Client: What surface of the target does this nanobody cover?

Consultant: The target is a PaaI family thioesterase from Actinomycetes. The binder covers a hydrophobic helical patch, nearby strands and loops bearing acidic residues, and an arginine-containing tail. The structures are predictions, and every effect on binding is a computed judgement of the interface, not a measurement.

Client: I'm numbering sequentially along each chain, without an antibody scheme.

Target: MSEVPVTTGDYAMQMPVSDRVSNNRGGLQGGLLTTLVDICAGCAALVDLPAGQTAATADLNLHFLSAVTVGPARAEATVVRRGKRQIVTQVEVHDVGRDVLAAIATATFTVLELREGQPDRRSINA

Starting nanobody: QVQLQESGGGLVQAGGSLRLSCAASGSISLIRYMDWDRQAPGKQRELVATISYRGTAKYADSVKGRFTISRDNAKNTVYLQMNSLKPEDTAVYYCNANAVPPGEPLRDYWGQGTQVTVSS

The predicted pose of the binder on its target:
């Protein structure tokens, strides 16, 4: 999996389809699409978080619309709400080689503070 | 595993310039921000400059106008252009990346440091 430029969202990444990751029907395995979505949405949630904070996945809802058979599978995540304790994201996955929407998802994240003993960054004035 | 490799330190005359580089290697999903810190002998470590994922730079007052931080996200590399160097800039300079490896929590990663010595 590798980061790629966004179009309209906050973070994008893609992964290839290969025989080693395909199901018996020649499509990218649904569990790997779920992993791509979770990582992509998580990175989108983290991009603009202040130093000293992180985020953990609270829930993920994914709808498979079409198999990814040509690829790459390209996920793009958009942060739709950034609250103090919760971040809500939407994700679209496309089969780039077929130019079709392959999946849609929502993912929510709990905002967490970094614990004592973890490095923290001193703030510099903007 | 994320590793940071610093380069570009050395000895320079006052008024001179140096360019530090720091490359992050390993499997990385996101680098949120990258920083340069410095520590002179007998002094506390201080944040010199930071650059966000989106490219917003911030500087310590002591280096504003003289130092420029920049970032190449495609190479996971941060640079510090240091101009008009003063003896007070003599320190070990450390690179930091606030990053997420796949399947691992967000953490700060540090380089080994590179010595910058500014002679009068």
């Amino acid at each position: 999996m590798s980061e790629v430029p966004v179009t309209t969202g906050d973070y994008a990444m893609q992964m290839p389809v290969s025989d080693r990751v395909s199901n018996n029907r020649g499509g990218l395995q649904g569990g790997l699409l779920t992993t791509l979505v979770d990582i992509c949405a998580g990175c989108a949630a983290l991009v603009d978080l202040p130093a000293g904070q992180t985020a953990a996945t609270a829930d993920l809802n994914l709808h498979f619309l079409s198999a990814v058979t040509v690829g790459p599978a390209r996920a793009e995540a958009t942060v739709v709400r950034r609250g103090k304790r919760q971040i809500v994201t939407q994700v679209e996955v496309h089969d780039v080689g077929r130019d079709v929407l392959a999946a849609i998802a929502t993912a929510t994240f709990t905002v967490l503070e970094l614990r004592e003993g973890q490095p923290d960054r001193r703030s510099i004035n903007a | 595993q994320v590793q940071l490799q610093e380069s570009g330190g050395g000895l320079v005359q006052a008024g001179g310039s140096l360019r530090l580089s720091c490359a992050a290697s390993g499997s990385i999903s996101l680098i949120r921000y990258m920083d340069w810190d410095r520590q002179a002998p007998g002094k506390q470590r201080e944040l010199v400059a930071t650059i966000s994922y989106r490219g917003t730079a911030k500087y310590a007052d002591s280096v504003k106008g003289r130092f420029t931080i920049s970032r190449d996200n495609a190479k996971n590399t941060v640079y510090l252009q240091m101009n008009s160097l003063k003896p007070e800039d003599t320190a070990v300079y450390y690179c930091n990346a606030n990053a997420v490896p796949p399947g691992e929590p967000l953490r700060d990663y540090w380089g080994q440091g590179t010595q910058v010595t500014v002679s009068s």

What happens with Y53N/N96R, in CDR2 and CDR3?

Consultant: The modelled interaction gets much weaker, with no reliable pose. Tyr53 hydrogen-bonds to target Glu3 and lies against Tyr11 and Val47, while Asn96 touches target Arg121. Losing the ring or bringing like charges together could each hurt, but the pair doesn't separate them.

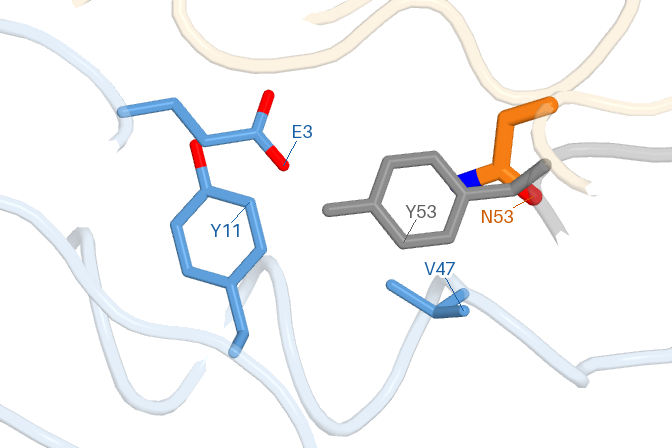
Y53N near target Glu3, Tyr11 and Val47, with the old side chain gray, the new orange and target residues blue. The close-ups each come from a single predicted structure, whose polar contacts are dashed; the description keeps to bonds found in a majority of the models.

Client: And R32L, in CDR1?

Consultant: It is predicted to destabilize the complex greatly, leaving the placement uncertain. Arg32 rests on target Leu46 and hydrogen-bonds to the backbone of Leu49, Pro50 and Gln53. A leucine side chain cannot donate such bonds.

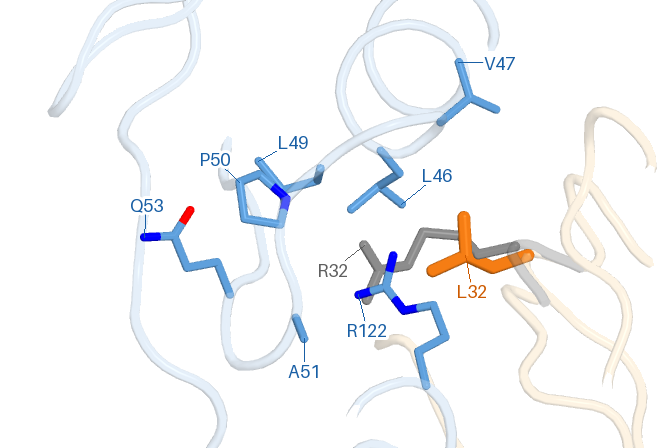
R32L near target Leu46, Leu49, Pro50 and Gln53.

Client: What about L106S, in CDR3?

Consultant: The modelled interaction gets much stronger, making this the running best. Leu106 only grazes target Leu46, Gln53 and Thr54, and serine makes no lasting contact. The benefit may be indirect: binder Tyr33 gains a hydrogen bond to the target's Leu49 backbone, and binder Asp35 a salt bridge to target Arg122.

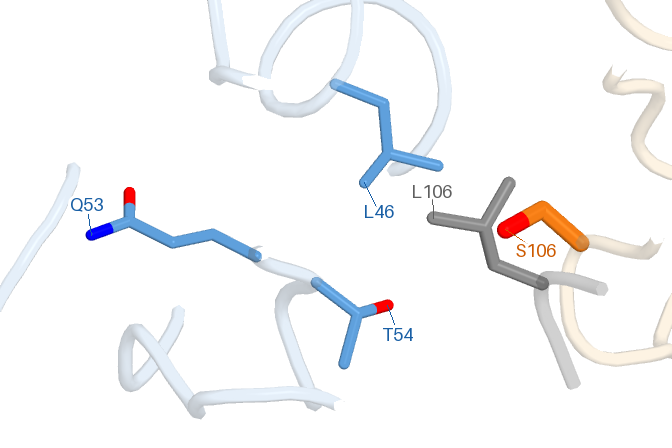
L106S near target Leu46, Gln53 and Thr54.

Client: With Ser106 in place, how does Y53W fare?

Consultant: The predicted complex is greatly destabilized, with no dependable pose. Tryptophan is aromatic too, but bulkier, and lacks the hydroxyl that probably bonds to target Glu3.

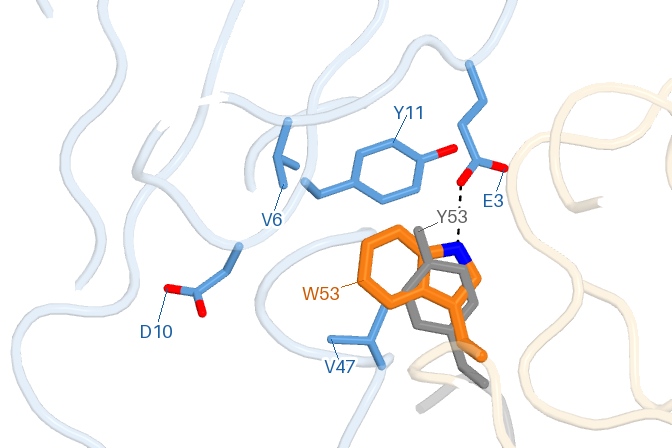
Y53W near target Glu3, Tyr11 and Val47.

Client: And R54L, next door in CDR2?

Consultant: The modelled interaction weakens sharply, and the binder cannot be placed with confidence. Arg54 forms salt bridges with target Asp10 and Asp48 and leans on Val47. Leucine offers those carboxylates no partner.

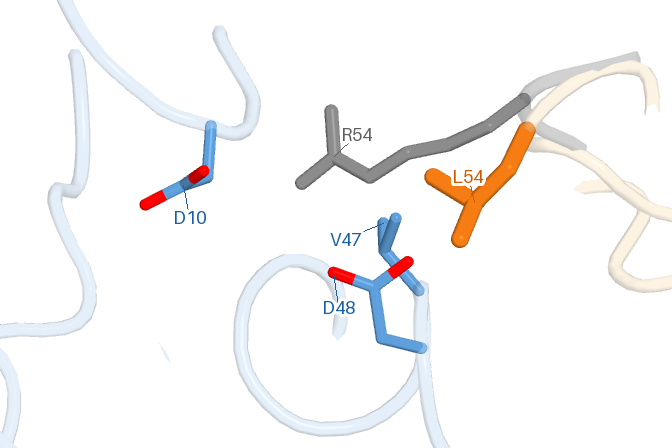
R54L overlaid on the earlier design's pose, near target Asp10, Val47 and Asp48.

Client: What does S29Y do in CDR1?

Consultant: It is predicted to stabilize the complex and joins the running best. Ser29 offers only a backbone hydrogen bond to target Tyr11. Tyrosine keeps it and lays its ring against target Met1, Met13 and Ile39, probably burying more hydrophobic surface.

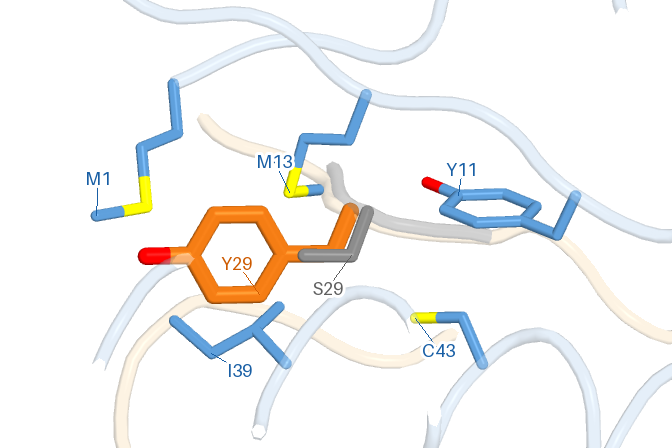
S29Y near target Met1, Tyr11, Met13 and Ile39.

Client: And its neighbour, L30S?

Consultant: The modelled interaction becomes far weaker, and no trustworthy pose emerges. Leu30 nestles among target Tyr11, Cys43, Leu46 and Val47. Small, polar serine presumably leaves that greasy patch unfilled.

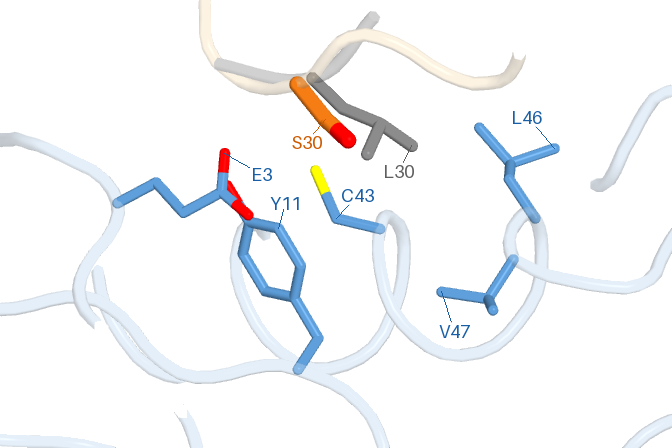
L30S near target Tyr11, Cys43, Leu46 and Val47.

Client: How about D108N, in CDR3?

Consultant: That is predicted to destabilize the complex. Asp108 forms a salt bridge with target Arg122, whereas neutral asparagine merely brushes Asp120 and Arg121. Binder Tyr33 and Asp35 also lose packing against Arg122, so the charge may help position it.

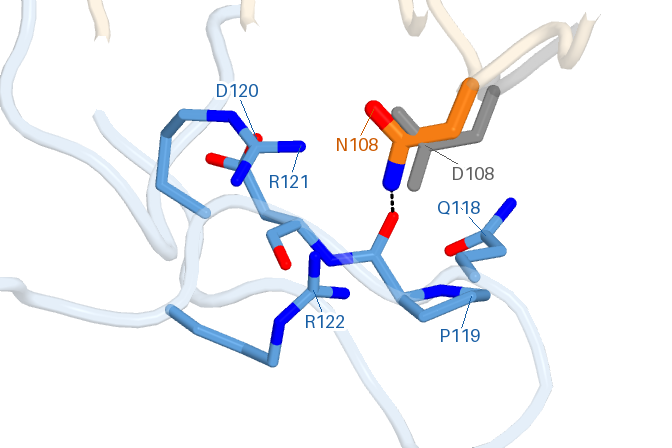
D108N near target Asp120, Arg121 and Arg122.

Client: What about D35S/Y59F, in CDR1 and CDR2?

Consultant: The modelled interaction gets stronger, and both substitutions enter the running best. Asp35's salt bridges to target Arg121 and Arg122 give way to a serine hydrogen bond with Arg121. Tyr59 has a backbone hydrogen bond to target Asn125, while phenylalanine just skims Ile124. Binder Tyr33 gains packing on target Arg121, and binder Arg32 shifts its backbone partners. These contacts don't clearly explain the gain, and neither substitution can be credited alone.

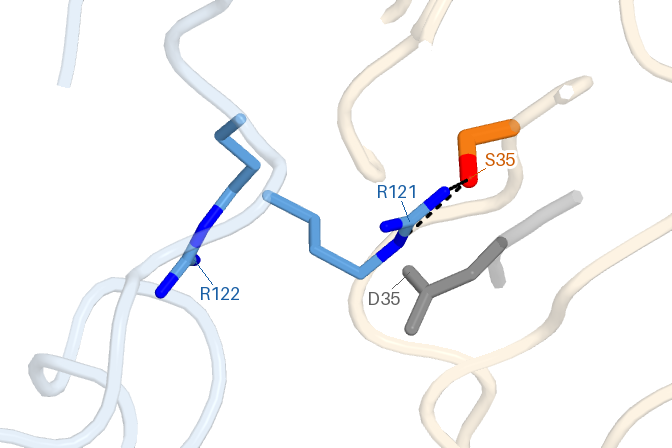
D35S near target Arg121 and Arg122.

Client: And Y33K/Y53R, also in CDR1 and CDR2?

Consultant: A large destabilization is predicted. Tyr33 lies against target Arg121 and Arg122, but lysine finds no stable partner. Arg53 forms a salt bridge with target Glu3 and still touches Val47, yet binder Ser35 and Thr50 lose their hydrogen bonds to target Arg121. The tail's contacts seem disturbed, though either substitution could contribute.

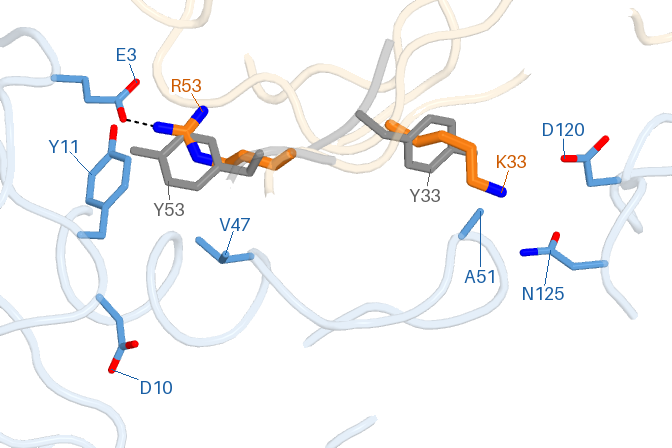
Y33K/Y53R near target Glu3, Val47, Ala51 and Asp120.

Client: What does a polar substitution, R32N, do?

Consultant: The modelled interaction is much weaker. Arg32 now hydrogen-bonds to the backbone of target Leu46 and Leu49 and packs against Leu46 and Val47. Asparagine hardly reaches that stretch. Together with leucine, this suggests the position needs both length and hydrogen-bond donors.

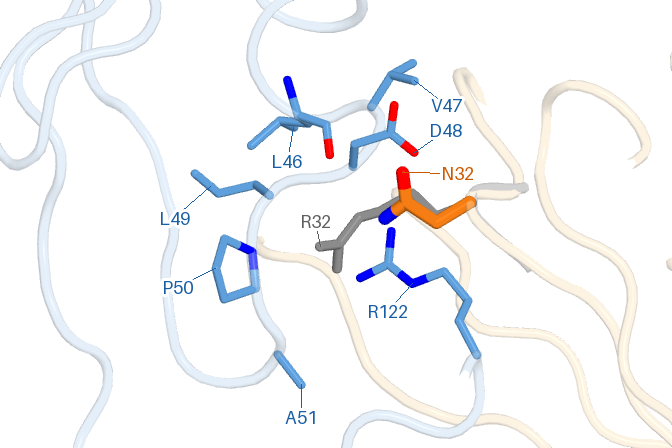
R32N near target Leu46, Val47, Asp48 and Leu49.

Client: And R54N?

Consultant: It is predicted to destabilize the complex, less severely than leucine did in its earlier background. The salt bridges to target Asp10 and Asp48 vanish, with nothing lasting in their place. Both mutants point to a need for a long, positive side chain.

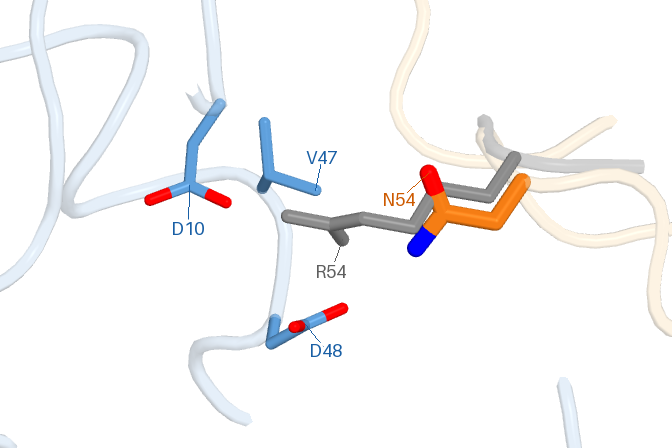
R54N near target Asp10, Val47 and Asp48.

Client: How does L30P/P105T, in CDR1 and CDR3, come out?

Consultant: The modelled interaction weakens greatly. Pro30 touches the same target residues as leucine, and Thr105 keeps proline's contact with target Leu114 while adding Gly52. However, binder Tyr29 loses its hold on target Tyr11, Met13 and Ile39. Proline may distort CDR1, but its effect isn't isolated.

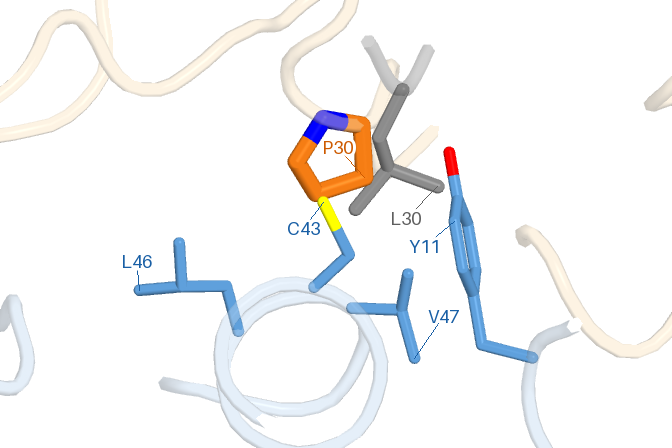
L30P near target Tyr11, Cys43, Leu46 and Val47.

Client: What about Y33R alone?

Consultant: The complex is predicted to be far less stable. A ring packed against target Arg121 and Arg122 becomes a positive charge beside Arg122, and binder Ser35 and Thr50 again lose their hydrogen bonds to Arg121. As with lysine, lost packing and repulsion are plausible causes.

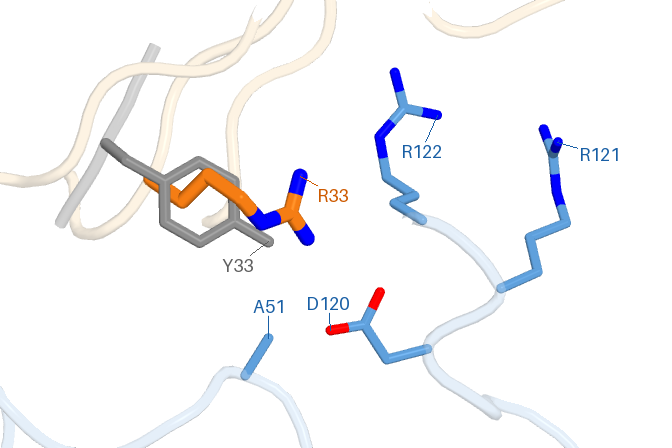
Y33R near target Asp120, Arg121 and Arg122.

Client: And Y29W?

Consultant: The modelled interaction is essentially unchanged, so tyrosine stays. Tryptophan keeps the backbone bond to target Tyr11 and the packing on Met13 and Ile39, and adds Cys43. Either ring apparently covers the patch well enough.

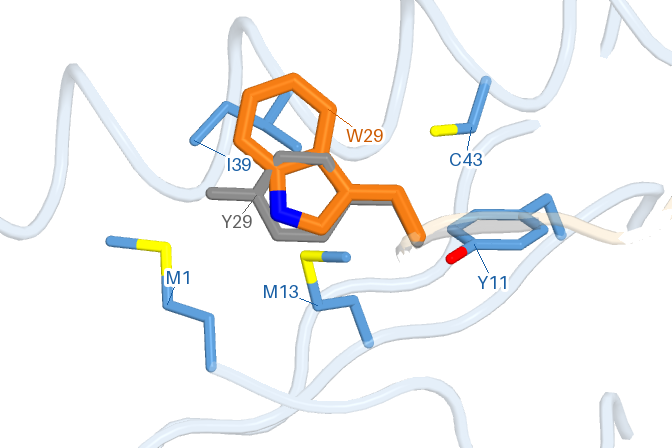
Y29W near target Tyr11, Met13, Ile39 and Cys43.

Client: What does S52L do in CDR2?

Consultant: It is predicted to destabilize the complex heavily. Ser52 scarcely meets target Arg122, whereas leucine packs against it. Binder Lys58 gains contact with target Ile124, but binder Thr50 loses packing on target Arg121, so the bulk may displace the tail.

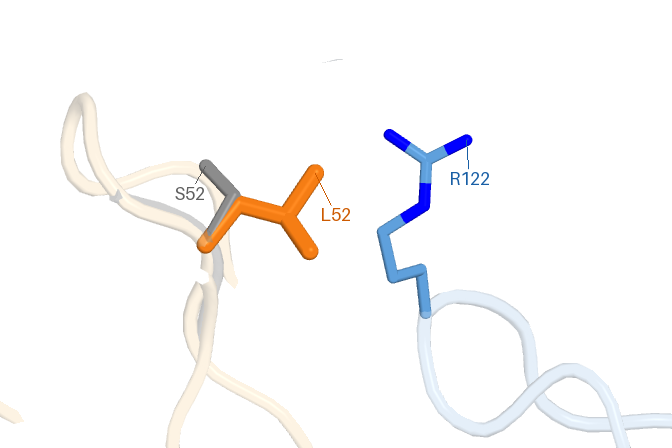
S52L near target Arg122.

Client: And the smaller S52V?

Consultant: Here too the modelled interaction gets much weaker. Valine also presses on target Arg122, and binder Arg32 loses packing on target Leu46. Both mutants suggest this spot suits a small, polar residue, even though larger ones add contact.

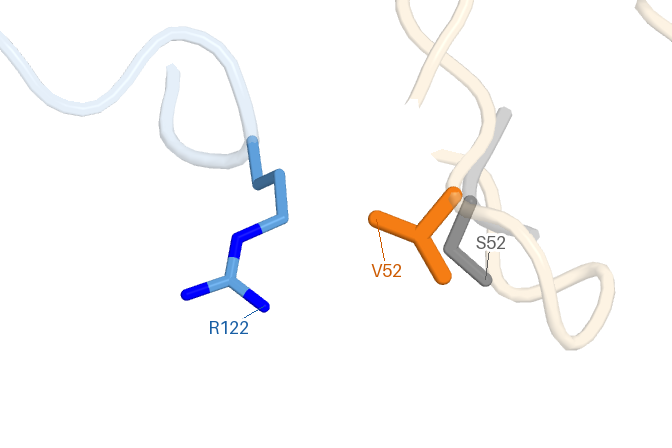
S52V near target Arg122.

Client: Which design is best overall?

Consultant: The one carrying S29Y/D35S/Y59F/L106S. Its modelled interaction is much stronger than the starting nanobody's, and its interface is predicted with confidence.

Final nanobody: QVQLQESGGGLVQAGGSLRLSCAASGSIYLIRYMSWDRQAPGKQRELVATISYRGTAKFADSVKGRFTISRDNAKNTVYLQMNSLKPEDTAVYYCNANAVPPGEPSRDYWGQGTQVTVSS

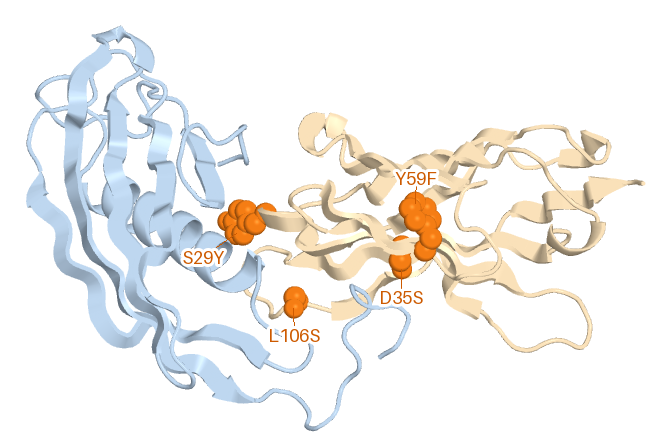
The final complex, with the target pale blue, the binder pale orange and side chains that differ from the start as orange spheres.

Client: So what does this target want from a binder?

Consultant: On its hydrophobic patch, the predictions favor an aromatic ring at binder position 29, against target Met13 and Ile39, and leucine at 30, among target Tyr11, Cys43, Leu46 and Val47. They favor binder Arg32 reaching the target backbone at Leu46 and Leu49, binder Tyr53 bonding to target Glu3, and binder Arg54 pairing with target Asp10 and Asp48.

At the target's tail, they favor binder Tyr33 against Arg121 and Arg122. Binder Asp37, Leu47, Thr50, Asn96 and Trp110 also surround Arg121, though none was changed alone. Aspartate is preferred at binder 108, although its salt bridge isn't evident in the final model. Serine is preferred at 106, and Ser35 and Phe59 are supported only as a pair.

The predictions argue against shortening binder Arg32 or Arg54, a small polar residue at 30, positive charge at 33, tryptophan at 53 and hydrophobic bulk at 52.